The target is a nuclear transport factor 2 family protein from a Chloroflexota bacterium.

Target sequence: MPLTGDDRSEIIVLAGRYSQSLDLRDPDGWRSCFTDDAVMEMELQELWITGDALWGLASGVTDNDDDRVSRHQPSNFVIDGDGDEATMKSYCTVVTGGSRDNPFVEPARITFQGRYEDRLRRVDGAWKIAHRKIITDWIDSDINAEVTSAQSDSSVSEAAS

Starting minibinder sequence: MRIVLPEPNPDAAREVLDILGIPGFSELDSFEVNVSDEKLPAAEAALRRHGARYEVLPARPRR

None of these binders has been made or tested; their structures and binding outcomes are all computed predictions.

The first design changes the binder by I22L, P23R and E27F, and the predicted effect is neutral. All three positions lie in one loop. Leucine keeps isoleucine's contact with target Q45. R23 gives up proline's packing against target V147 and T148, while F27 finds target L57 and T62, where glutamate had no steady partner. The binder shifts, and gain and loss may cancel. The starting design remains the current lead.

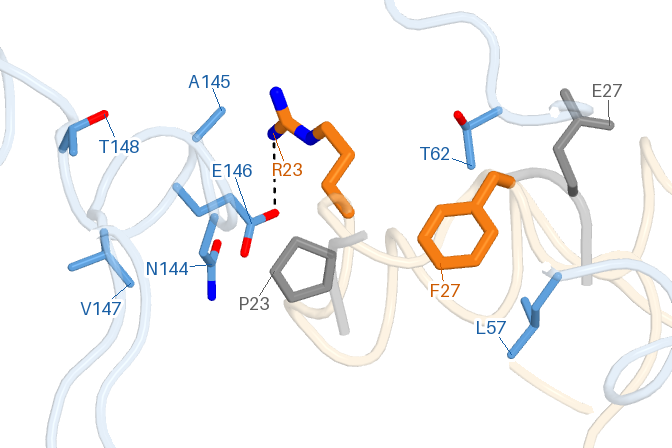
E27F and P23R near target L57, T62, V147 and T148, with old side chains gray, new ones orange and target residues blue. Dashes in these pictures mark polar contacts in a single prediction; a bond that most other predictions lack is treated as absent in the text.

Predicted binding, given P23K, E32L and A43L, drops sharply. The binder moves, and K23 only grazes target N144 in place of proline's contacts. L43, in the second helix, stays clear of the target. L32, in the second strand, keeps both the backbone hydrogen bond and the packing with target W48, so the contacts do not readily explain so large a loss.

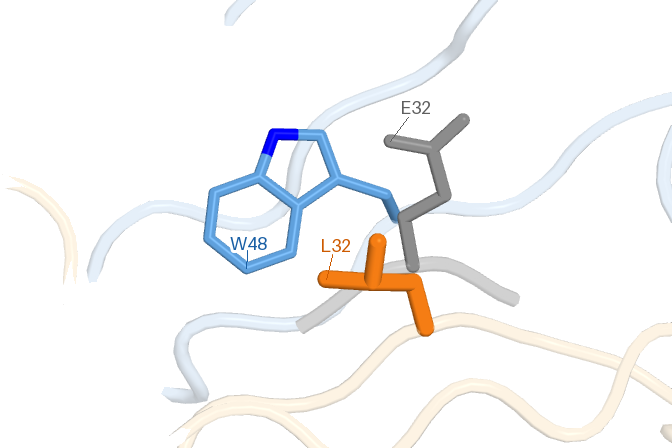
E32L beside target W48.

Following I22V and E27D, modelled binding is reduced. Both substitutions shorten a loop side chain. In a shifted pose, V22 still rests on target Q45, and D27 picks up target T62. Valine may cover its site less fully than isoleucine or leucine, but the two effects cannot be separated.

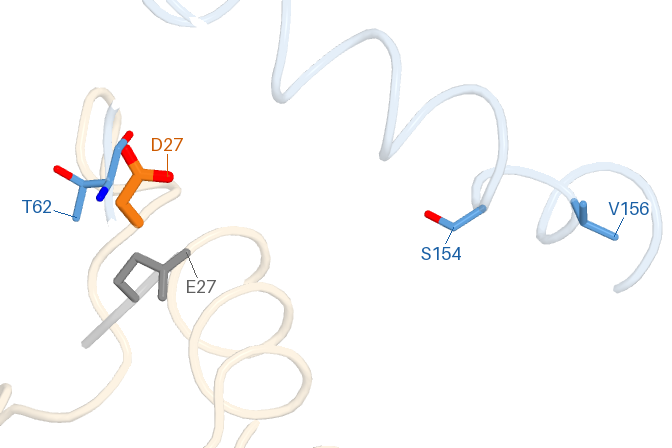
E27D with target T62, S154 and V156.

For L28I, E32V and R62Y, the prediction is a large setback. In the current lead, L28 lies against target L47 and I49, E32 pairs with target W48, and R62, in the C-terminal tail, forms a salt bridge with target E43. With all three changed, the binder cannot be placed reliably, so there are no new contacts to interpret.

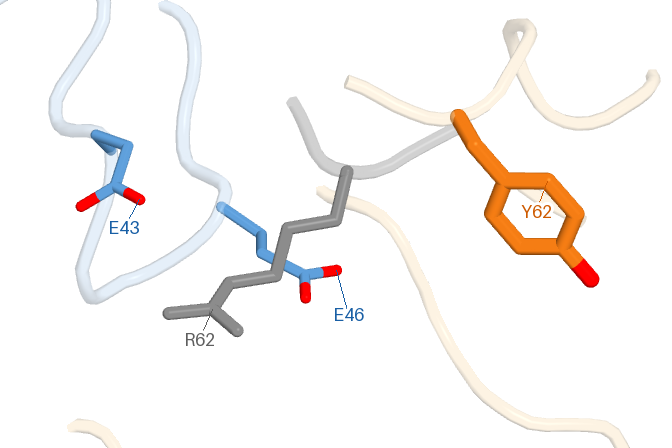
R62Y near target E43 and E46.

Expected binding, given P23R and S30N, stays level. As the binder shifts, R23 leaves target V147 and T148 to lie along A150, Q151 and S152, hydrogen bonding to the target backbone at A150 and D153. N30, at the loop's end, only brushes target T50 and A53, and binder L28 loses target L47. A longer list of contacts need not mean a better design, and neither substitution is kept.

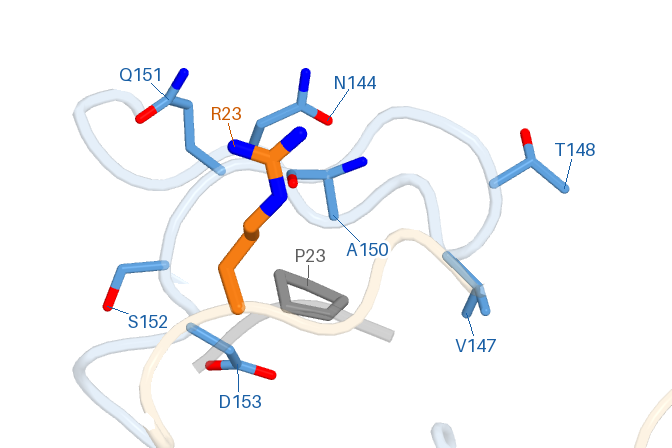
P23R with target V147, T148 and the stretch from A150 to D153.

Following S30N alone, predicted binding is reduced. Serine scarcely reaches target A53, whereas asparagine hydrogen bonds to its backbone, and binder L28 again loses target L47. A polar group must shed water to form such a bond, so in this version of the loop the new contact may not repay its cost.

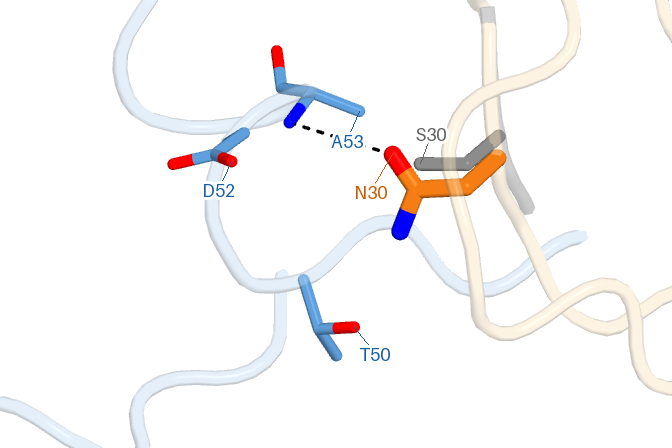
S30N beside target T50, D52 and A53.

The computed result for L28T, S30D and R63E is a large setback. No dependable binding arrangement emerges. Glutamate might seem a better neighbor for target K133 than the like-charged R63, but any benefit is hidden. Threonine offers target L47 and I49 less hydrophobic surface than leucine, a plausible cause that this combination does not isolate.

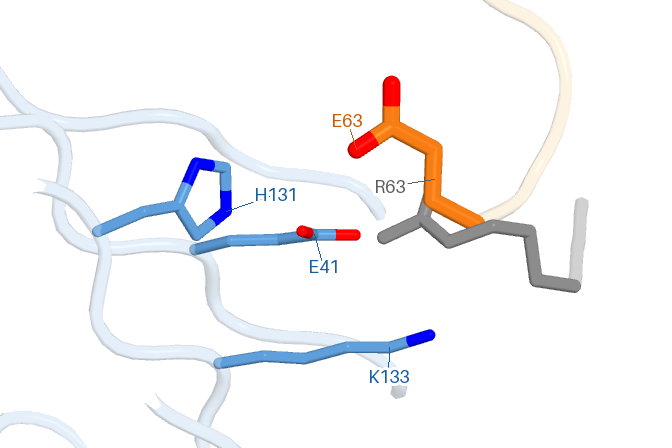
R63E near target E41, H131 and K133.

Modelled binding, given L17V, drops. L17, in the first helix, only skims target L47, and valine makes no steady contact. The effects spread further: the pose shifts, binder P23 and G24 engage target N144, and binder F25 comes off target L47. This suggests that the longer leucine helps position the binding loop.

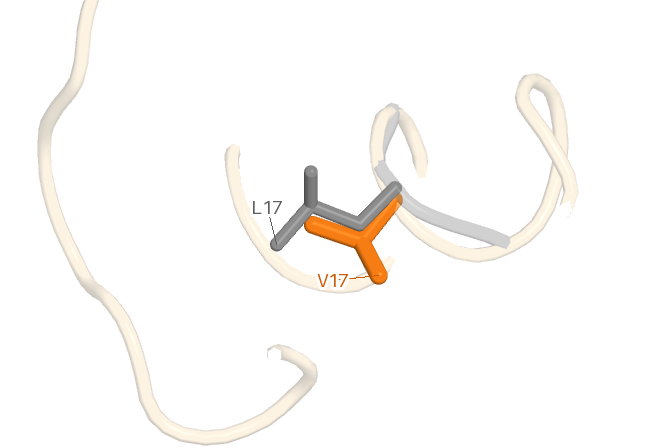
L17V, with the old binder laid onto the new pose and no target residue close enough to draw.

Following F25M, S26Y and R63L, expected binding is essentially unaltered. The binder shifts, and methionine keeps phenylalanine's contacts with target M42 and Q45 but misses L47. Y26 finds no steady partner. L63 removes a positive charge near target K133 and hydrogen bonds to that residue through its own backbone, perhaps offsetting the lost packing. The current lead stands.

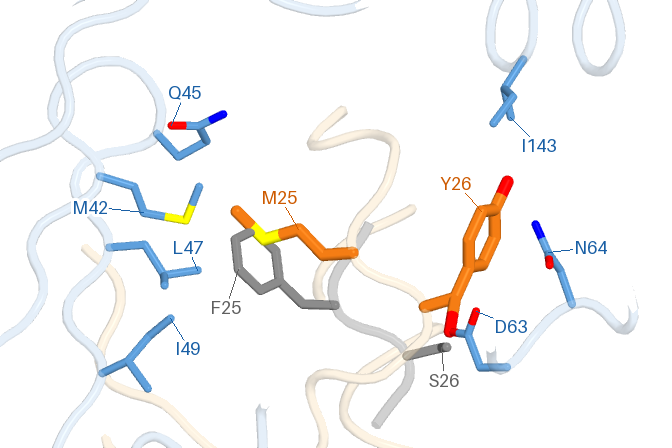
F25M and S26Y with target M42, Q45, L47 and I49.

For I22S and E32S, the prediction is a large setback. Small polar serines replace the side chains that lie against target Q45 and W48, and the binder no longer settles into a reliable position. Serine can still make backbone hydrogen bonds, so lost side-chain packing is a plausible cause, although neither substitution is isolated.

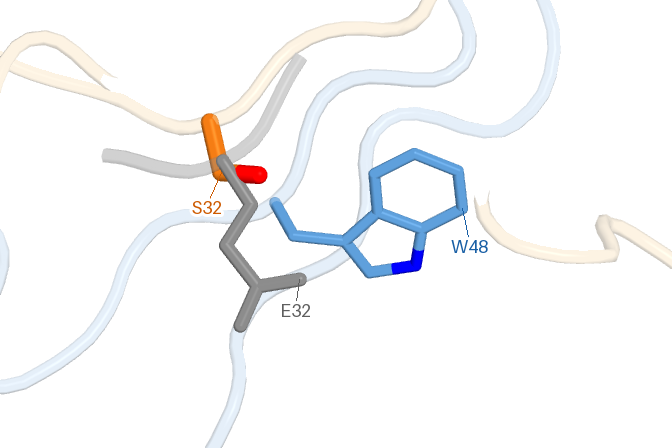
E32S beside target W48.

Predicted binding, given E27A, stays level. Glutamate has no steady contact at this loop position, and alanine only grazes target V156, so the acidic side chain appears dispensable. Binder L28 also loses target L47 without evident cost, which argues against blaming that loss alone for the S30N result. The starting design is still the current lead.

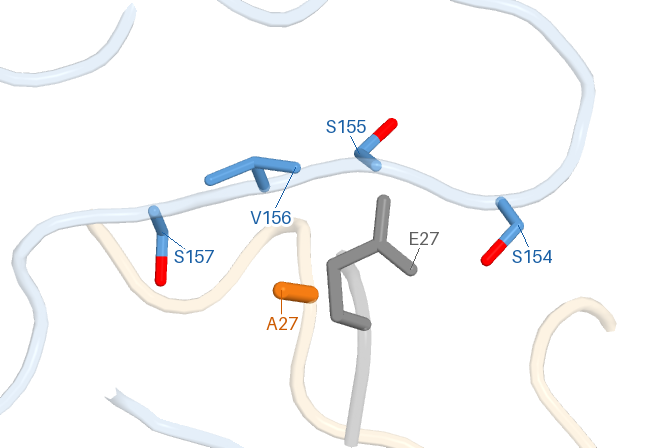
E27A near target S154, S155, V156 and S157.

Following E27Y, D29P and R62H, modelled binding is enhanced. Y27 lays its ring against target L57 and V156. P29 packs against target A53, which aspartate hardly reached, and may also stiffen the loop. H62 trades the salt bridge with target E43 for a hydrogen bond to target E46, while binder L28 loses target L47. All three substitutions are carried forward as the current lead.

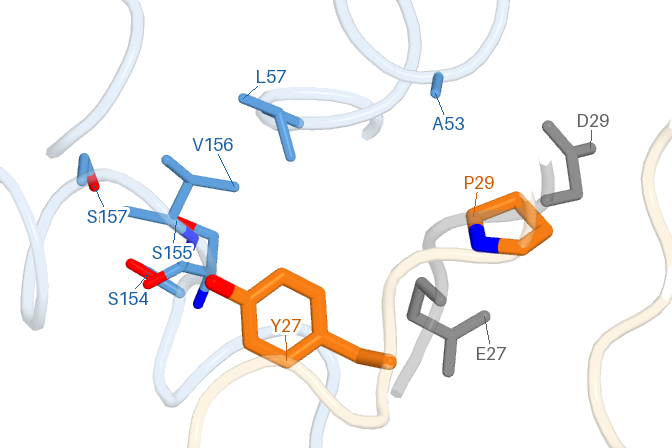
E27Y and D29P with target A53, L57 and V156.

The computed result for the reversal Y27E is a neutral change. Glutamate loses the ring's contacts with target L57 and V156 and makes no steady ones of its own. That packing therefore seems unnecessary for the preceding gain. The current lead keeps Y27.

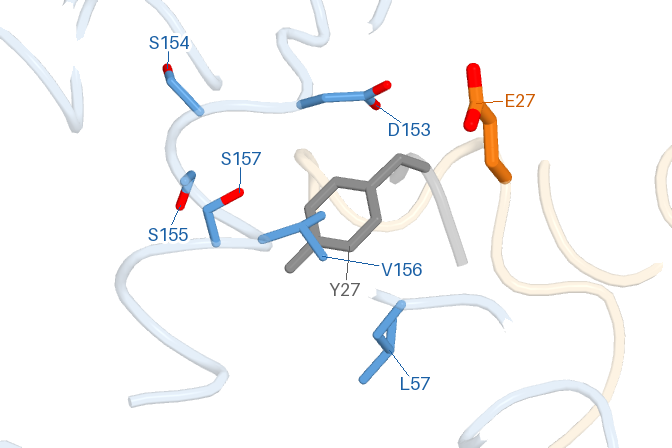
Y27E near target L57 and V156.

Expected binding, given G24T, V33W and H62Y, falls sharply, and the binder has no trustworthy placement. V33 sits in the second strand against target L47, where tryptophan may be too bulky. Threonine also restricts a flexible loop glycine near target N144, and tyrosine replaces the histidine that bonds to target E46. Any of these could contribute.

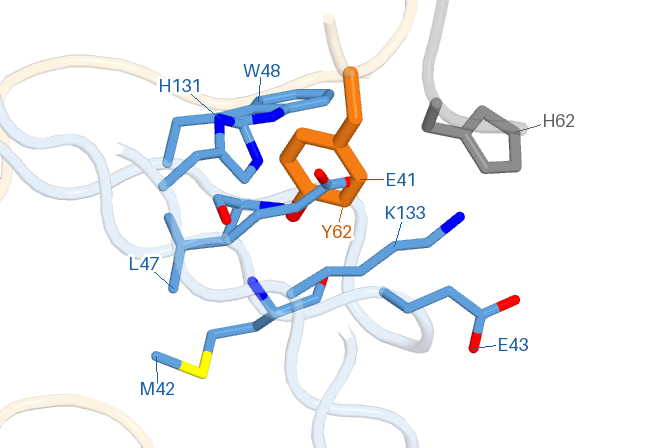
H62Y near target E41, E43 and W48, with the variant laid onto the earlier design's pose.

Following E32Y, predicted binding is greatly reduced. E32 packs against target W48 while their backbones hydrogen bond, and this single substitution leaves no reliable complex. An aromatic ring beside tryptophan might look attractive, yet designs with leucine, valine or serine here also fare badly. Glutamate's particular shape or charge may matter, though the contacts do not reveal why.

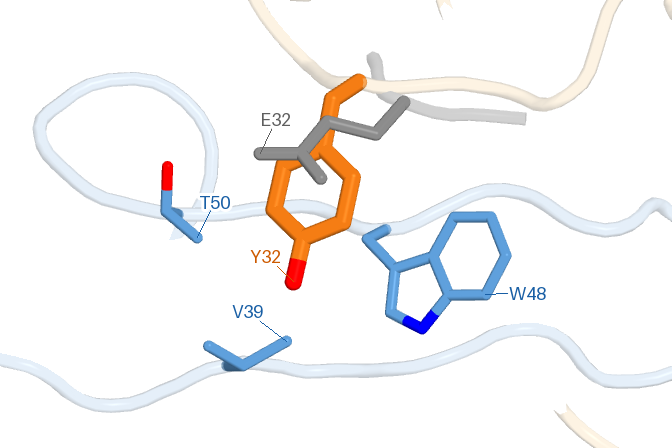
E32Y with target V39, W48 and T50.

For the reversal H62R, the prediction is a neutral change. In a shifted pose, arginine restores the salt bridge with target E43, bonds to its backbone and still rests on target E46. Either side chain seems to suit this acidic patch, and H62 stays. With both reversals neutral, D29P becomes the likeliest source of the earlier gain, although it is never tested alone.

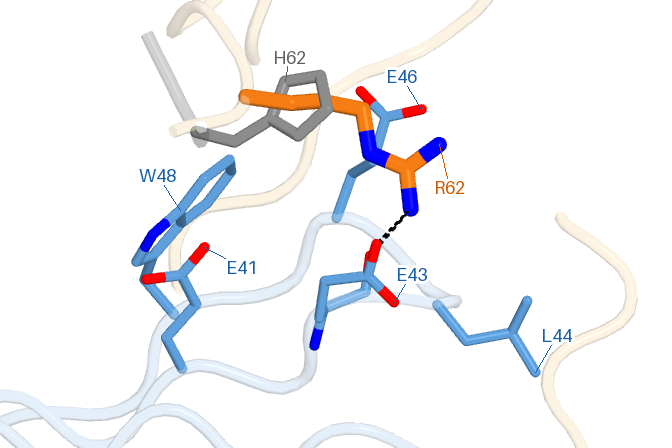
H62R beside target E43 and E46.

Modelled binding, given P23R alone, rises. In the current lead, P23 has no steady target contact, so there is little packing to sacrifice. Arginine reaches target N144, the binder shifts, and its F25 exchanges target V156 for I49. The changed surroundings may explain why P23R helps here after appearing in two neutral combinations. This design becomes the current lead.

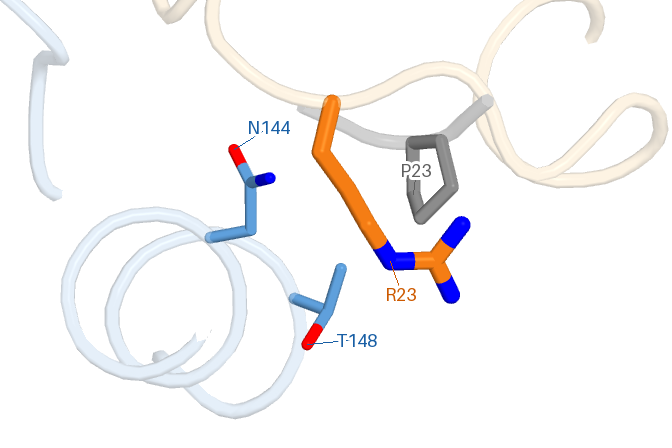
P23R with target N144 and T148.

Following F25T and S30N, expected binding is enhanced. The pose changes: whereas F25 lay against target M42, L47 and I49, T25 meets the polar target loop at T62, N64 and D66 and forms a backbone hydrogen bond with D63. N30 bonds to the target backbone at T50 and A53, while binder P8 and P29 settle against target D52 and A53, respectively. Since S30N alone set the starting design back, any value it has here probably depends on the surrounding loop. Both substitutions join the current lead.

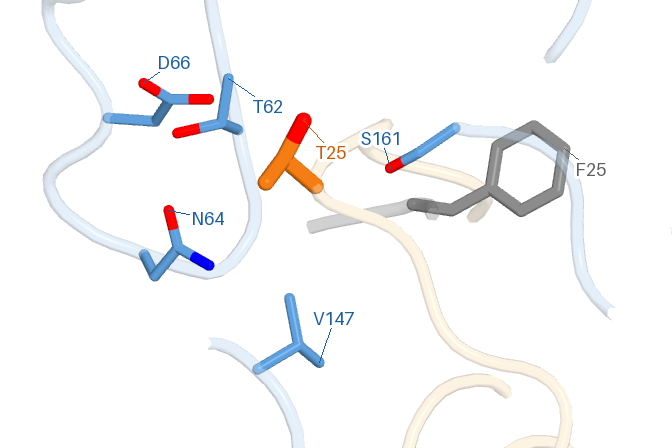
F25T near target T62, N64 and D66, with the old binder laid onto the new pose.

The computed result for D18S, L28Y and R63L is a large setback, with no convincing placement of the binder. D18, in the first helix, has no steady target contact, but L28 rests on target I49 and R63 now forms a salt bridge with target E43. Tyrosine may fit poorly in leucine's place, and L63 cannot keep the charge pair. The individual effects remain unresolved.

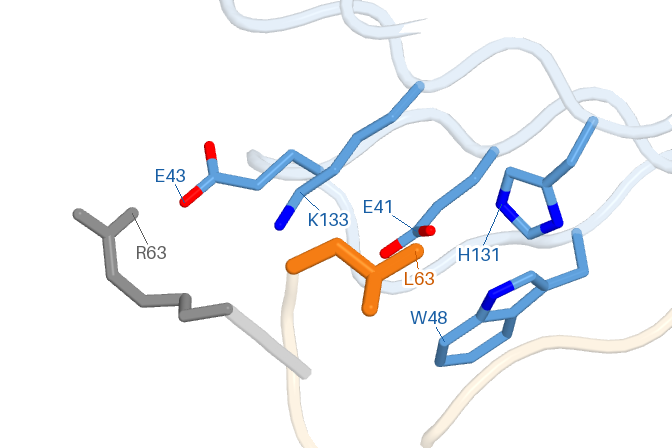
R63L near target E43 and K133, with the variant laid onto the earlier design's pose.

The best design overall carries P23R, F25T, E27Y, D29P, S30N and R62H. It is predicted to bind far better than the start, with a confidently modelled interface.

Final binder sequence: MRIVLPEPNPDAAREVLDILGIRGTSYLPNFEVNVSDEKLPAAEAALRRHGARYEVLPARPHR

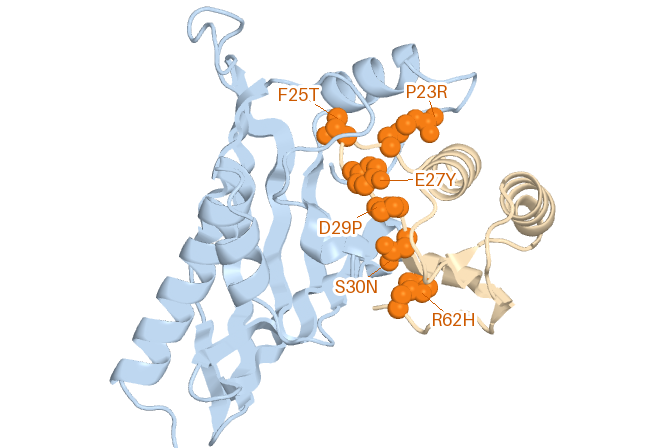
The final complex, with the target pale blue, the binder pale orange and side chains that differ from the start as orange spheres.

The predictions favor a binder whose second strand pairs with the target strand from E46 to I49. Binder E32 and N34 make backbone hydrogen bonds with target W48 and E46, while hydrophobic F31 and V33 cover target L47 and binder L28 covers target I49. Glutamate is the favored residue at binder position 32, and leucine at position 17. Keeping L28, V33 and an isoleucine or leucine at position 22, against target Q45, also looks prudent, although that evidence comes from combined substitutions.

The binder's loop offers more room for change. The predictions favor arginine at 23, proline at 29 against target A53, and the polar pair T25 and N30, introduced together, which hydrogen bond to the target backbone. Position 27 tolerates quite different side chains. In the tail, histidine or arginine at 62 and arginine at 63 suit target E43 and E46. The predictions argue against replacing E32, shortening L17, adding N30 to an otherwise unchanged loop and, less directly, altering the size or shape of the hydrophobic residues at 28 and 33.